# Minibinder design against an HTH hxlR-type domain-containing protein

A tyrosine on a helix of the target, an HTH hxlR-type domain-containing protein, meets both helix 2 and helix 3 of a 66-residue minibinder. All structures and outcomes here are computed predictions, not measurements.

Target sequence: MNPDHDPIYRADCPSRAILDQIADKWSMLVLMVLHEPRRFNAIKRRLDGITQRVLTQTLRKLERNGMVTRTVIDGKTLGVEYALTPLGQSLKLPFNALYDWTVENMDTIQVCQSHYDQSDDVIRKASNQT

Starting binder: SIRAVLARMARLAEESSPNDRAAIRELQRLRKELERVAREEGASEEEASRAEWEAMEIIYMFFSRQ

Predicted structure:
């Protein structure tokens, strides 16, 4: 008898949904770039490889979650700036902790990767002999 | 100074591969040094926070180049 019939984590879990919204490459990079308020095209120029569609979707998602806000800027040209909210600013601590963890563990991870790659390489070479 | 540390971080990130372990360790050391330098300069909370975010931007962009 299986002790666990259902997975512990579900796609509809509220905390899982929030993690999906902030724990991807573009969301993290957008949050980093918005340490100063910026217009859309300034964000896009700093994020090499992001498309306009993906940046639009990312900003909308972060705004919906309260991490980013838009303001209308009345200057030489009327425009919109994006900035971090106080909630968005609070993500500095967990992102710092994540990076600290990676530096602390990069040697261990390197060893694991090398071991995996050596095992995969042996399997691949055995296949090539046919 | 805050600006000197950030400038050094930016140059190191530009000159190094994201796989360079020595560069990774030096960027981390400089990020920690930035905290100390901000305190010694009497930086406001806003100035220190902005500096920390700018350092994080340098680091995250460095790793995104793969």
């Amino acid at each position: 008898m299986n002790p666990d019939h259902d997975p512990i984590y579900r796609a509809d879990c509220p905390s899982r949904a929030i993690l999906d919204q902030i724990a991807d490459k573009w969301s993290m990079l957008v949050l980093m770039v918005l340490h100063e308020p910026r217009r859309f095209n300034a964000i896009k120029r700093r994020l090499d490889g992001i498309t306009q569609r993906v940046l639009t979707q990312t900003l909308r998602k972060l705004e919906r979650n309260g991490m980013v806000t838009r303001t209308v800027i009345d200057g030489k040209t009327l425009g919109v700036e994006y900035a971090l909210t106080p909630l968005g600013q609070s993500l500095k601590l967990p992102f710092n902790a994540l990076y600290d963890w990676t530096v602390e563990n990069m040697d261990t991870i390197q060893v694991c990767q090398s071991h995996y790659d050596q095992s995969d390489d042996v399997i691949r070479k055995a296949s090539n002999q046919t | 100074s805050i600006r000197a540390v950030l400038a050094r971080m930016a140059r190191l990130a530009e000159e190094s591969s994201p796989n360079d372990r020595a560069a990774i360790r030096e960027l981390q050391r400089l990020r920690k040094e930035l905290e100390r330098v901000a305190r010694e300069e009497g930086a406001s909370e806003e100035e220190a926070s902005r500096a920390e975010w700018e350092a994080m931007e340098i680091i995250y962009m460095f790793f995104s180049r793969q």

Mutations are always in the binder. Each variant is built on and compared with the parent sequence, the best design up to that point.

1. Glutamine 28 to methionine replaces a helix 2 residue that rests against target Tyr99 and Val103 and hydrogen-bonds to Asp100. The variant is a weaker predicted binder than the parent sequence. Methionine keeps the packing but loses the hydrogen bond, which may explain the decline.

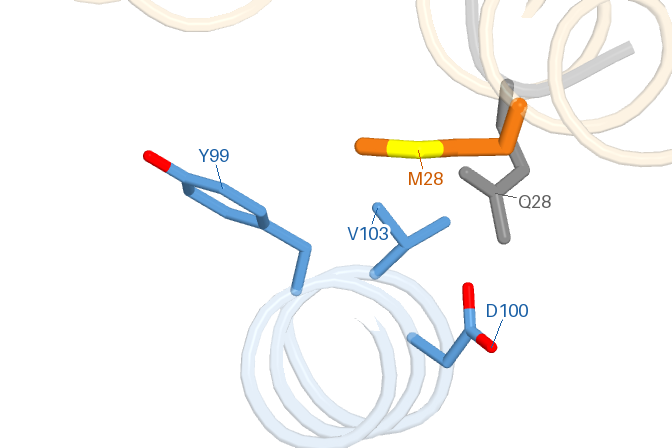
Glutamine 28 to methionine, with the old side chain gray, the new one orange, and target Tyr99, Asp100 and Val103 blue. These views use one predicted model apiece and draw its polar contacts as dashes; a bond that most other predictions lack is treated as absent in the text.

2. Leucine 34 to valine, tyrosine 60 to phenylalanine and methionine 61 to lysine come together. Leu34 has no steady contact, Tyr60 touches target Met32 and hydrogen-bonds to the Phe95 backbone, and Met61 touches target Leu47. The takeaway is that predicted binding improves, and all three carry forward. Phe60 lies against target Met28, Leu29 and Met32, while Lys61 hydrogen-bonds to the backbone of target Arg46 despite their like charges. Either the nonpolar packing or the new bond could be responsible.

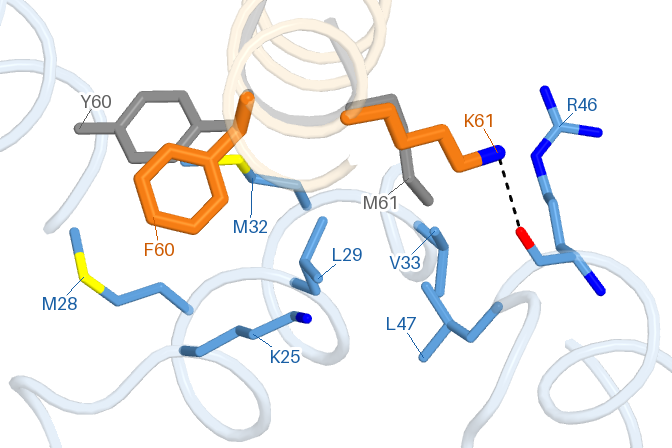
Tyrosine 60 to phenylalanine and methionine 61 to lysine, near target Met28, Leu29, Met32 and Arg46.

3. Glutamate 54 to proline, methionine 56 to leucine and isoleucine 59 to tryptophan alter helix 3. The old residues touch, respectively, target His35; Met32, Phe95 and Asn96; and Tyr99. With these in place, the binder is predicted to underperform the parent sequence. Those contacts persist and Trp59 reaches target Val103, but binder Ser49 loses its hydrogen bond to target Lys92. Proline may strain the helix, or tryptophan may crowd its neighbours.

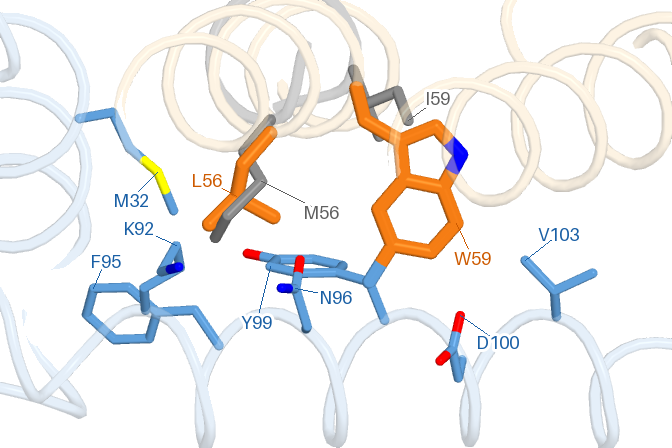
Methionine 56 to leucine and isoleucine 59 to tryptophan, near target Met32, Phe95 and Tyr99.

4. Isoleucine 24 to leucine, leucine 27 to histidine and arginine 31 to asparagine alter helix 2. Ile24 touches target Val103 and Met106, Leu27 has no lasting contact, and Arg31 bonds to target Asn96 and Asp100. The combination is predicted to enhance affinity and becomes the parent sequence. Leu24 keeps target Met106 and hydrogen-bonds through its backbone to Tyr99, which binder His27 grazes. Asn31 keeps only the bond to target Asn96. Better seating against Tyr99 may outweigh the lost salt bridge.

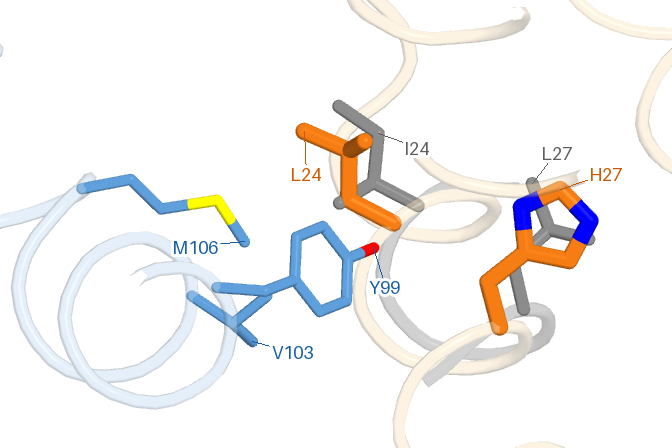
Isoleucine 24 to leucine and leucine 27 to histidine, near target Tyr99, Val103 and Met106.

5. This variant combines glutamate 54 to histidine, glutamate 57 to arginine and lysine 61 to isoleucine. Both glutamates contact target His35, and Glu57 also touches target Met32 and Val33 and forms a salt bridge with Arg46, whose backbone bonds to binder Lys61. Predicted affinity: greatly worsened. No reliable binding pose emerges. Charge reversal beside Arg46 is a plausible cause, though it is not tested alone.

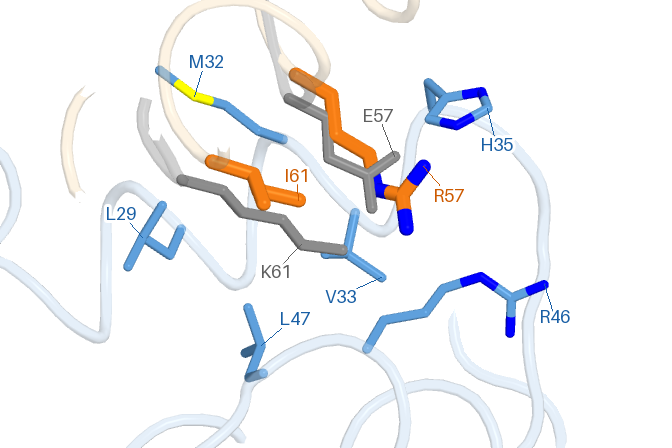
Glutamate 57 to arginine and lysine 61 to isoleucine, near target His35 and Arg46.

6. The mutations are leucine 24 to isoleucine, glutamine 28 to serine and glutamate 52 to serine. Leu24 contacts target Tyr99 and Met106, Gln28 target Asp100 and Val103, and Glu52 target Lys92. In modelled binding, the variant is about on par with the parent sequence, which stays. Ile24 keeps its packing, the backbone bond to Tyr99 passes to Ser28, and Ser52 touches Lys92 without the former salt bridge. Gains and losses may cancel.

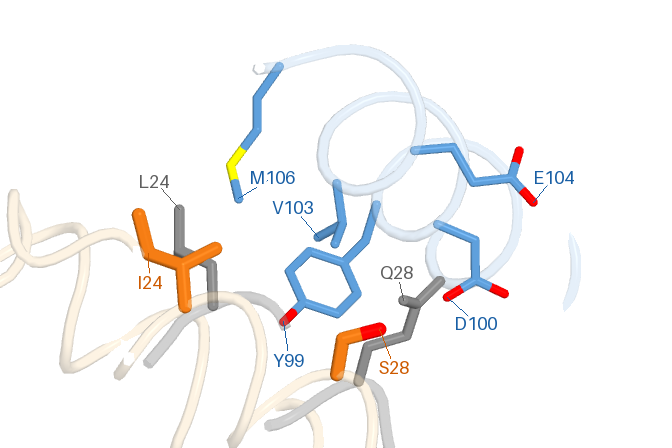
Glutamine 28 to serine and leucine 24 to isoleucine, near target Tyr99, Asp100 and Met106.

7. Arginine 21 to proline joins leucine 24 to isoleucine and tryptophan 53 to tyrosine. Arg21 pairs with target Asp107, Leu24 contacts target Tyr99 and Met106, and Trp53 sits among target Met32, His35, Leu84, Gln89 and Lys92. The variant is a far weaker predicted binder, and its placement is uncertain. Since variant 6 tolerates Ile24, a proline in helix 2 or the smaller ring at 53 seems the likelier cause.

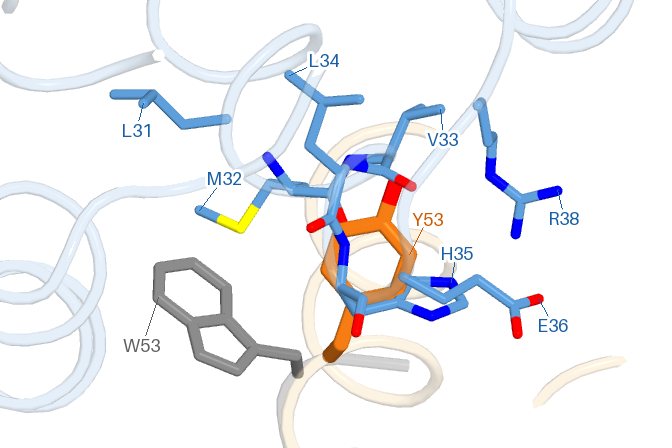
Tryptophan 53 to tyrosine, laid onto the earlier design's pose, near target Met32 and His35.

8. Methionine 56 to leucine, on its own, changes a residue lying against target Met32, Lys92, Phe95 and Asn96. Here predicted binding improves, and the mutation is kept. Leucine has the same partners, and binder Trp53 now reaches target Leu91, suggesting that the shorter, branched chain fits more snugly. The decline in variant 3 therefore probably comes from its other mutations.

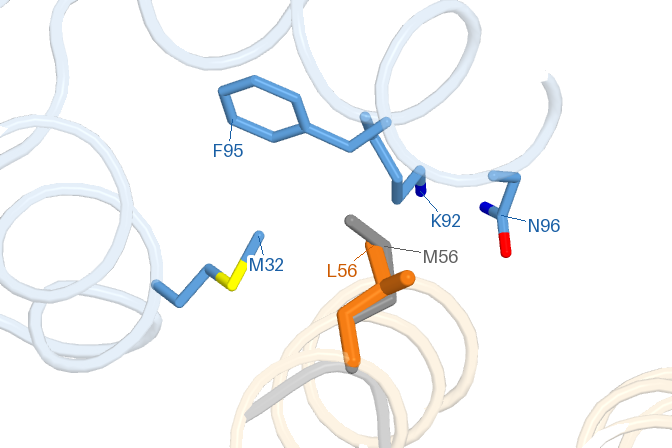
Methionine 56 to leucine, near target Met32, Lys92, Phe95 and Asn96.

9. Arginine 50 to isoleucine, isoleucine 59 to valine and lysine 61 to arginine replace residues that respectively graze target His35 and Glu36, touch Tyr99, and bond to the Arg46 backbone. With these in place, the binder is expected to underperform the parent sequence. Ile50 makes no steady contact and Val59 still touches Tyr99. Arg61 stays near target Arg46 without the hydrogen bond, perhaps leaving their repulsion uncompensated.

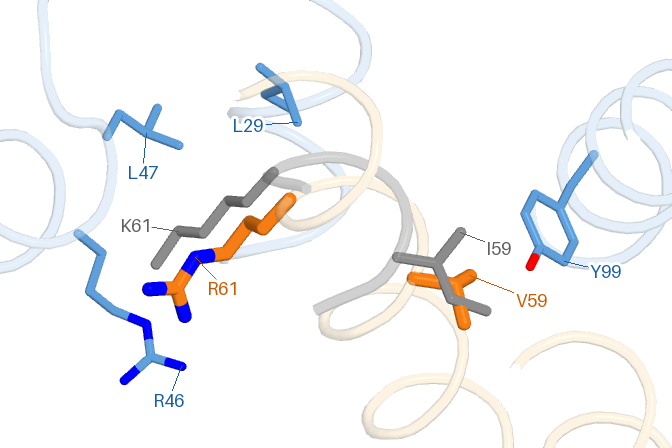
Lysine 61 to arginine and isoleucine 59 to valine, near target Arg46 and Tyr99.

10. Serine 17 to proline changes a loop residue with no persistent target contact. It is predicted to roughly preserve affinity and is not adopted. Proline also stays off the interface, which likely explains the result.

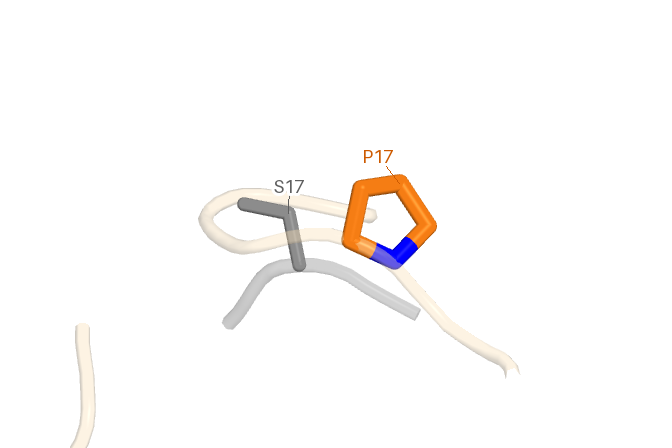
Serine 17 to proline, with no target residue close enough to draw.

11. Arginine 21 to glycine accompanies serine 49 to tyrosine and glutamate 52 to tryptophan. Arg21 contacts target Met106, Asp107 and Gln110, while the other two bond to target Lys92. Computed affinity: sharply worsened. The binder cannot be placed with confidence. Bulky rings may crowd Lys92, and glycine may loosen helix 2 while removing a salt bridge.

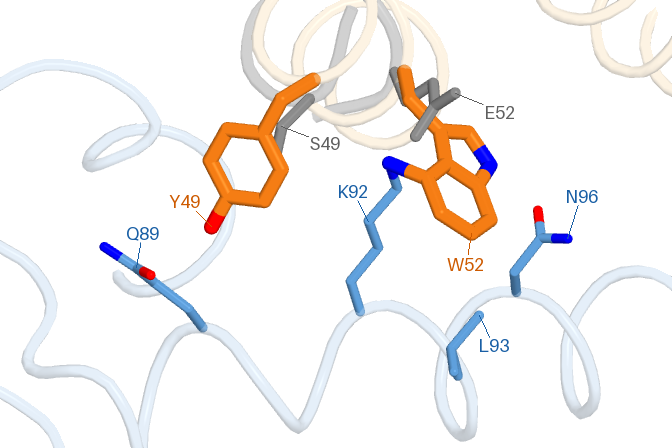
Glutamate 52 to tryptophan and serine 49 to tyrosine, near target Gln89 and Lys92.

12. Glutamine 28 to isoleucine, isoleucine 59 to tyrosine and serine 64 to tryptophan replace residues contacting, respectively, target Asp100 and Val103; Tyr99; and Lys25. In predicted binding, the variant is far inferior to the parent sequence. Tyr59 gains a hydrogen bond to target Thr102, and Trp64 reaches target Met28 and Leu29. However, Ile28 lacks the bond to target Asp100, and binder Leu24 loses its hold on Tyr99. The added bulk may displace helix 2.

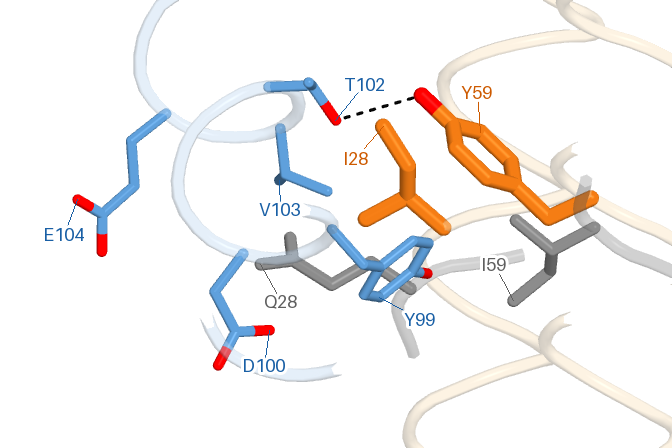
Glutamine 28 to isoleucine and isoleucine 59 to tyrosine, near target Tyr99, Asp100 and Thr102.

13. Leucine 56 to phenylalanine enlarges the residue facing target Met32, Lys92, Phe95 and Asn96. The variant is a much weaker predicted binder. The ring trades contact with Lys92 for Tyr99, and binder Leu24 stops packing against that tyrosine. Phenylalanine is probably too large for this space.

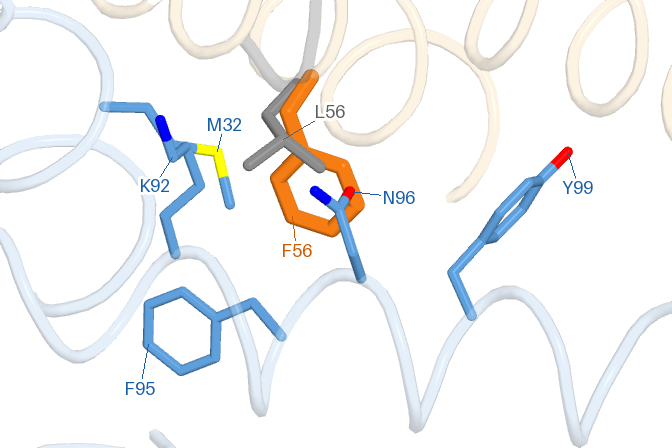
Leucine 56 to phenylalanine, near target Met32, Lys92, Phe95 and Tyr99.

14. Lysine 61 to tryptophan replaces the residue bonded to the backbone of target Arg46. The upshot is that modelled binding deteriorates. Tryptophan only brushes target Leu29, apparently too little to repay the lost hydrogen bond.

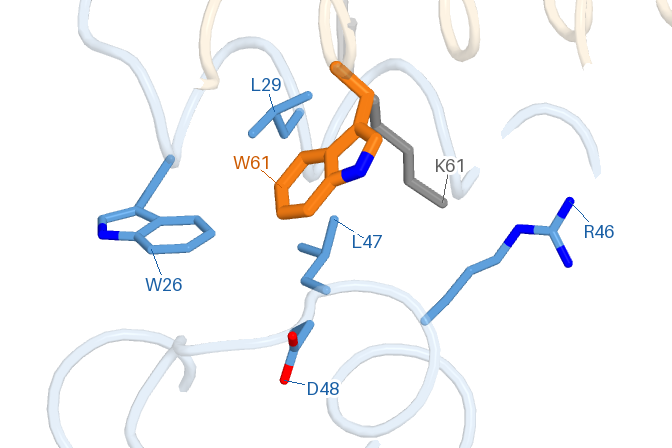
Lysine 61 to tryptophan, near target Leu29, Arg46 and Leu47.

15. Asparagine 19 to serine changes a loop residue without a steady target partner. With serine in place, the binder is predicted to roughly match the parent sequence, which is retained. Serine finds no partner either, so the interface is presumably undisturbed.

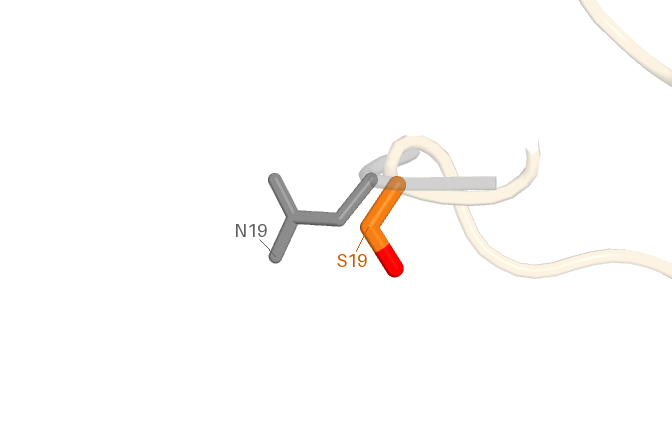
Asparagine 19 to serine, with no target residue near enough to show.

16. Leucine 24 to isoleucine, glutamine 28 to arginine and asparagine 31 to arginine replace residues contacting, respectively, target Tyr99 and Met106; Asp100 and Val103; and Asn96. Together they are predicted to reduce affinity greatly. Ile24 stops packing against Tyr99, yet Arg28 and Arg31 gain salt bridges to target Glu104 and Asp100. The contacts do not explain so large a drop.

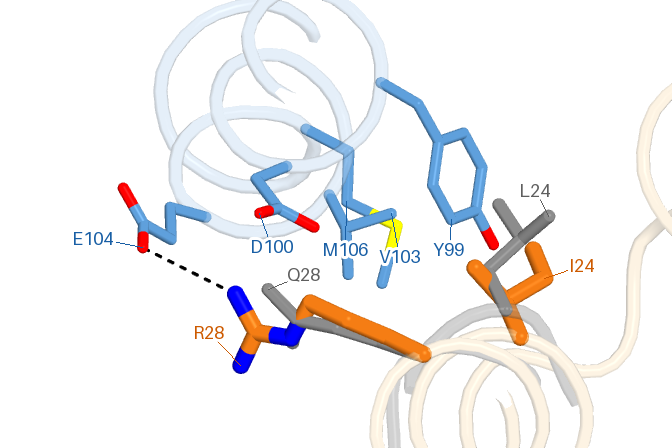
Glutamine 28 to arginine and leucine 24 to isoleucine, near target Tyr99, Asp100 and Glu104.

The best design overall is variant 8, which carries the mutations of variants 2 and 4 plus methionine 56 to leucine. Its interface is confidently modelled, and its predicted binding is far better than that of the starting design.

Final binder: SIRAVLARMARLAEESSPNDRAALREHQRLNKEVERVAREEGASEEEASRAEWEALEIIFKFFSRQ

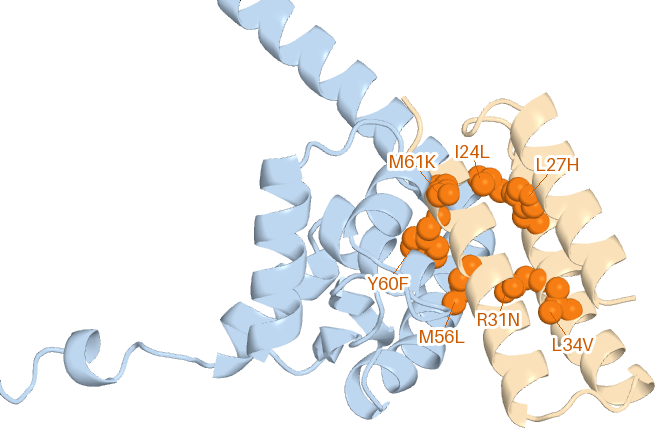
The final complex, with the target pale blue, the binder pale orange, and side chains that differ from the start as orange spheres.

The predictions favor a nonpolar core on binder helix 3, facing target Met32, Phe95 and Tyr99. It has tryptophan at 53, isoleucine at 59, phenylalanine at 60, and leucine rather than methionine or phenylalanine at 56.

Around that core they favor matched polar partners: binder Glu57 and Lys61 at target Arg46, binder Ser49 and Glu52 at target Lys92, and binder Arg21 and Arg25 at target Asp107. Binder Leu24, Gln28 and Asn31 seat helix 2 against target Tyr99, Asp100 and Asn96, although one combination with serines at 28 and 52 is tolerated. At the interface, only the preferences at 28, 56 and 61 rest on single mutations.

The predictions disfavor large rings at 56 and 61. Less certainly, they also disfavor helical prolines or glycine, positive charge at 57, paired arginines at 28 and 31, and added bulk at 49, 52, 59 or 64.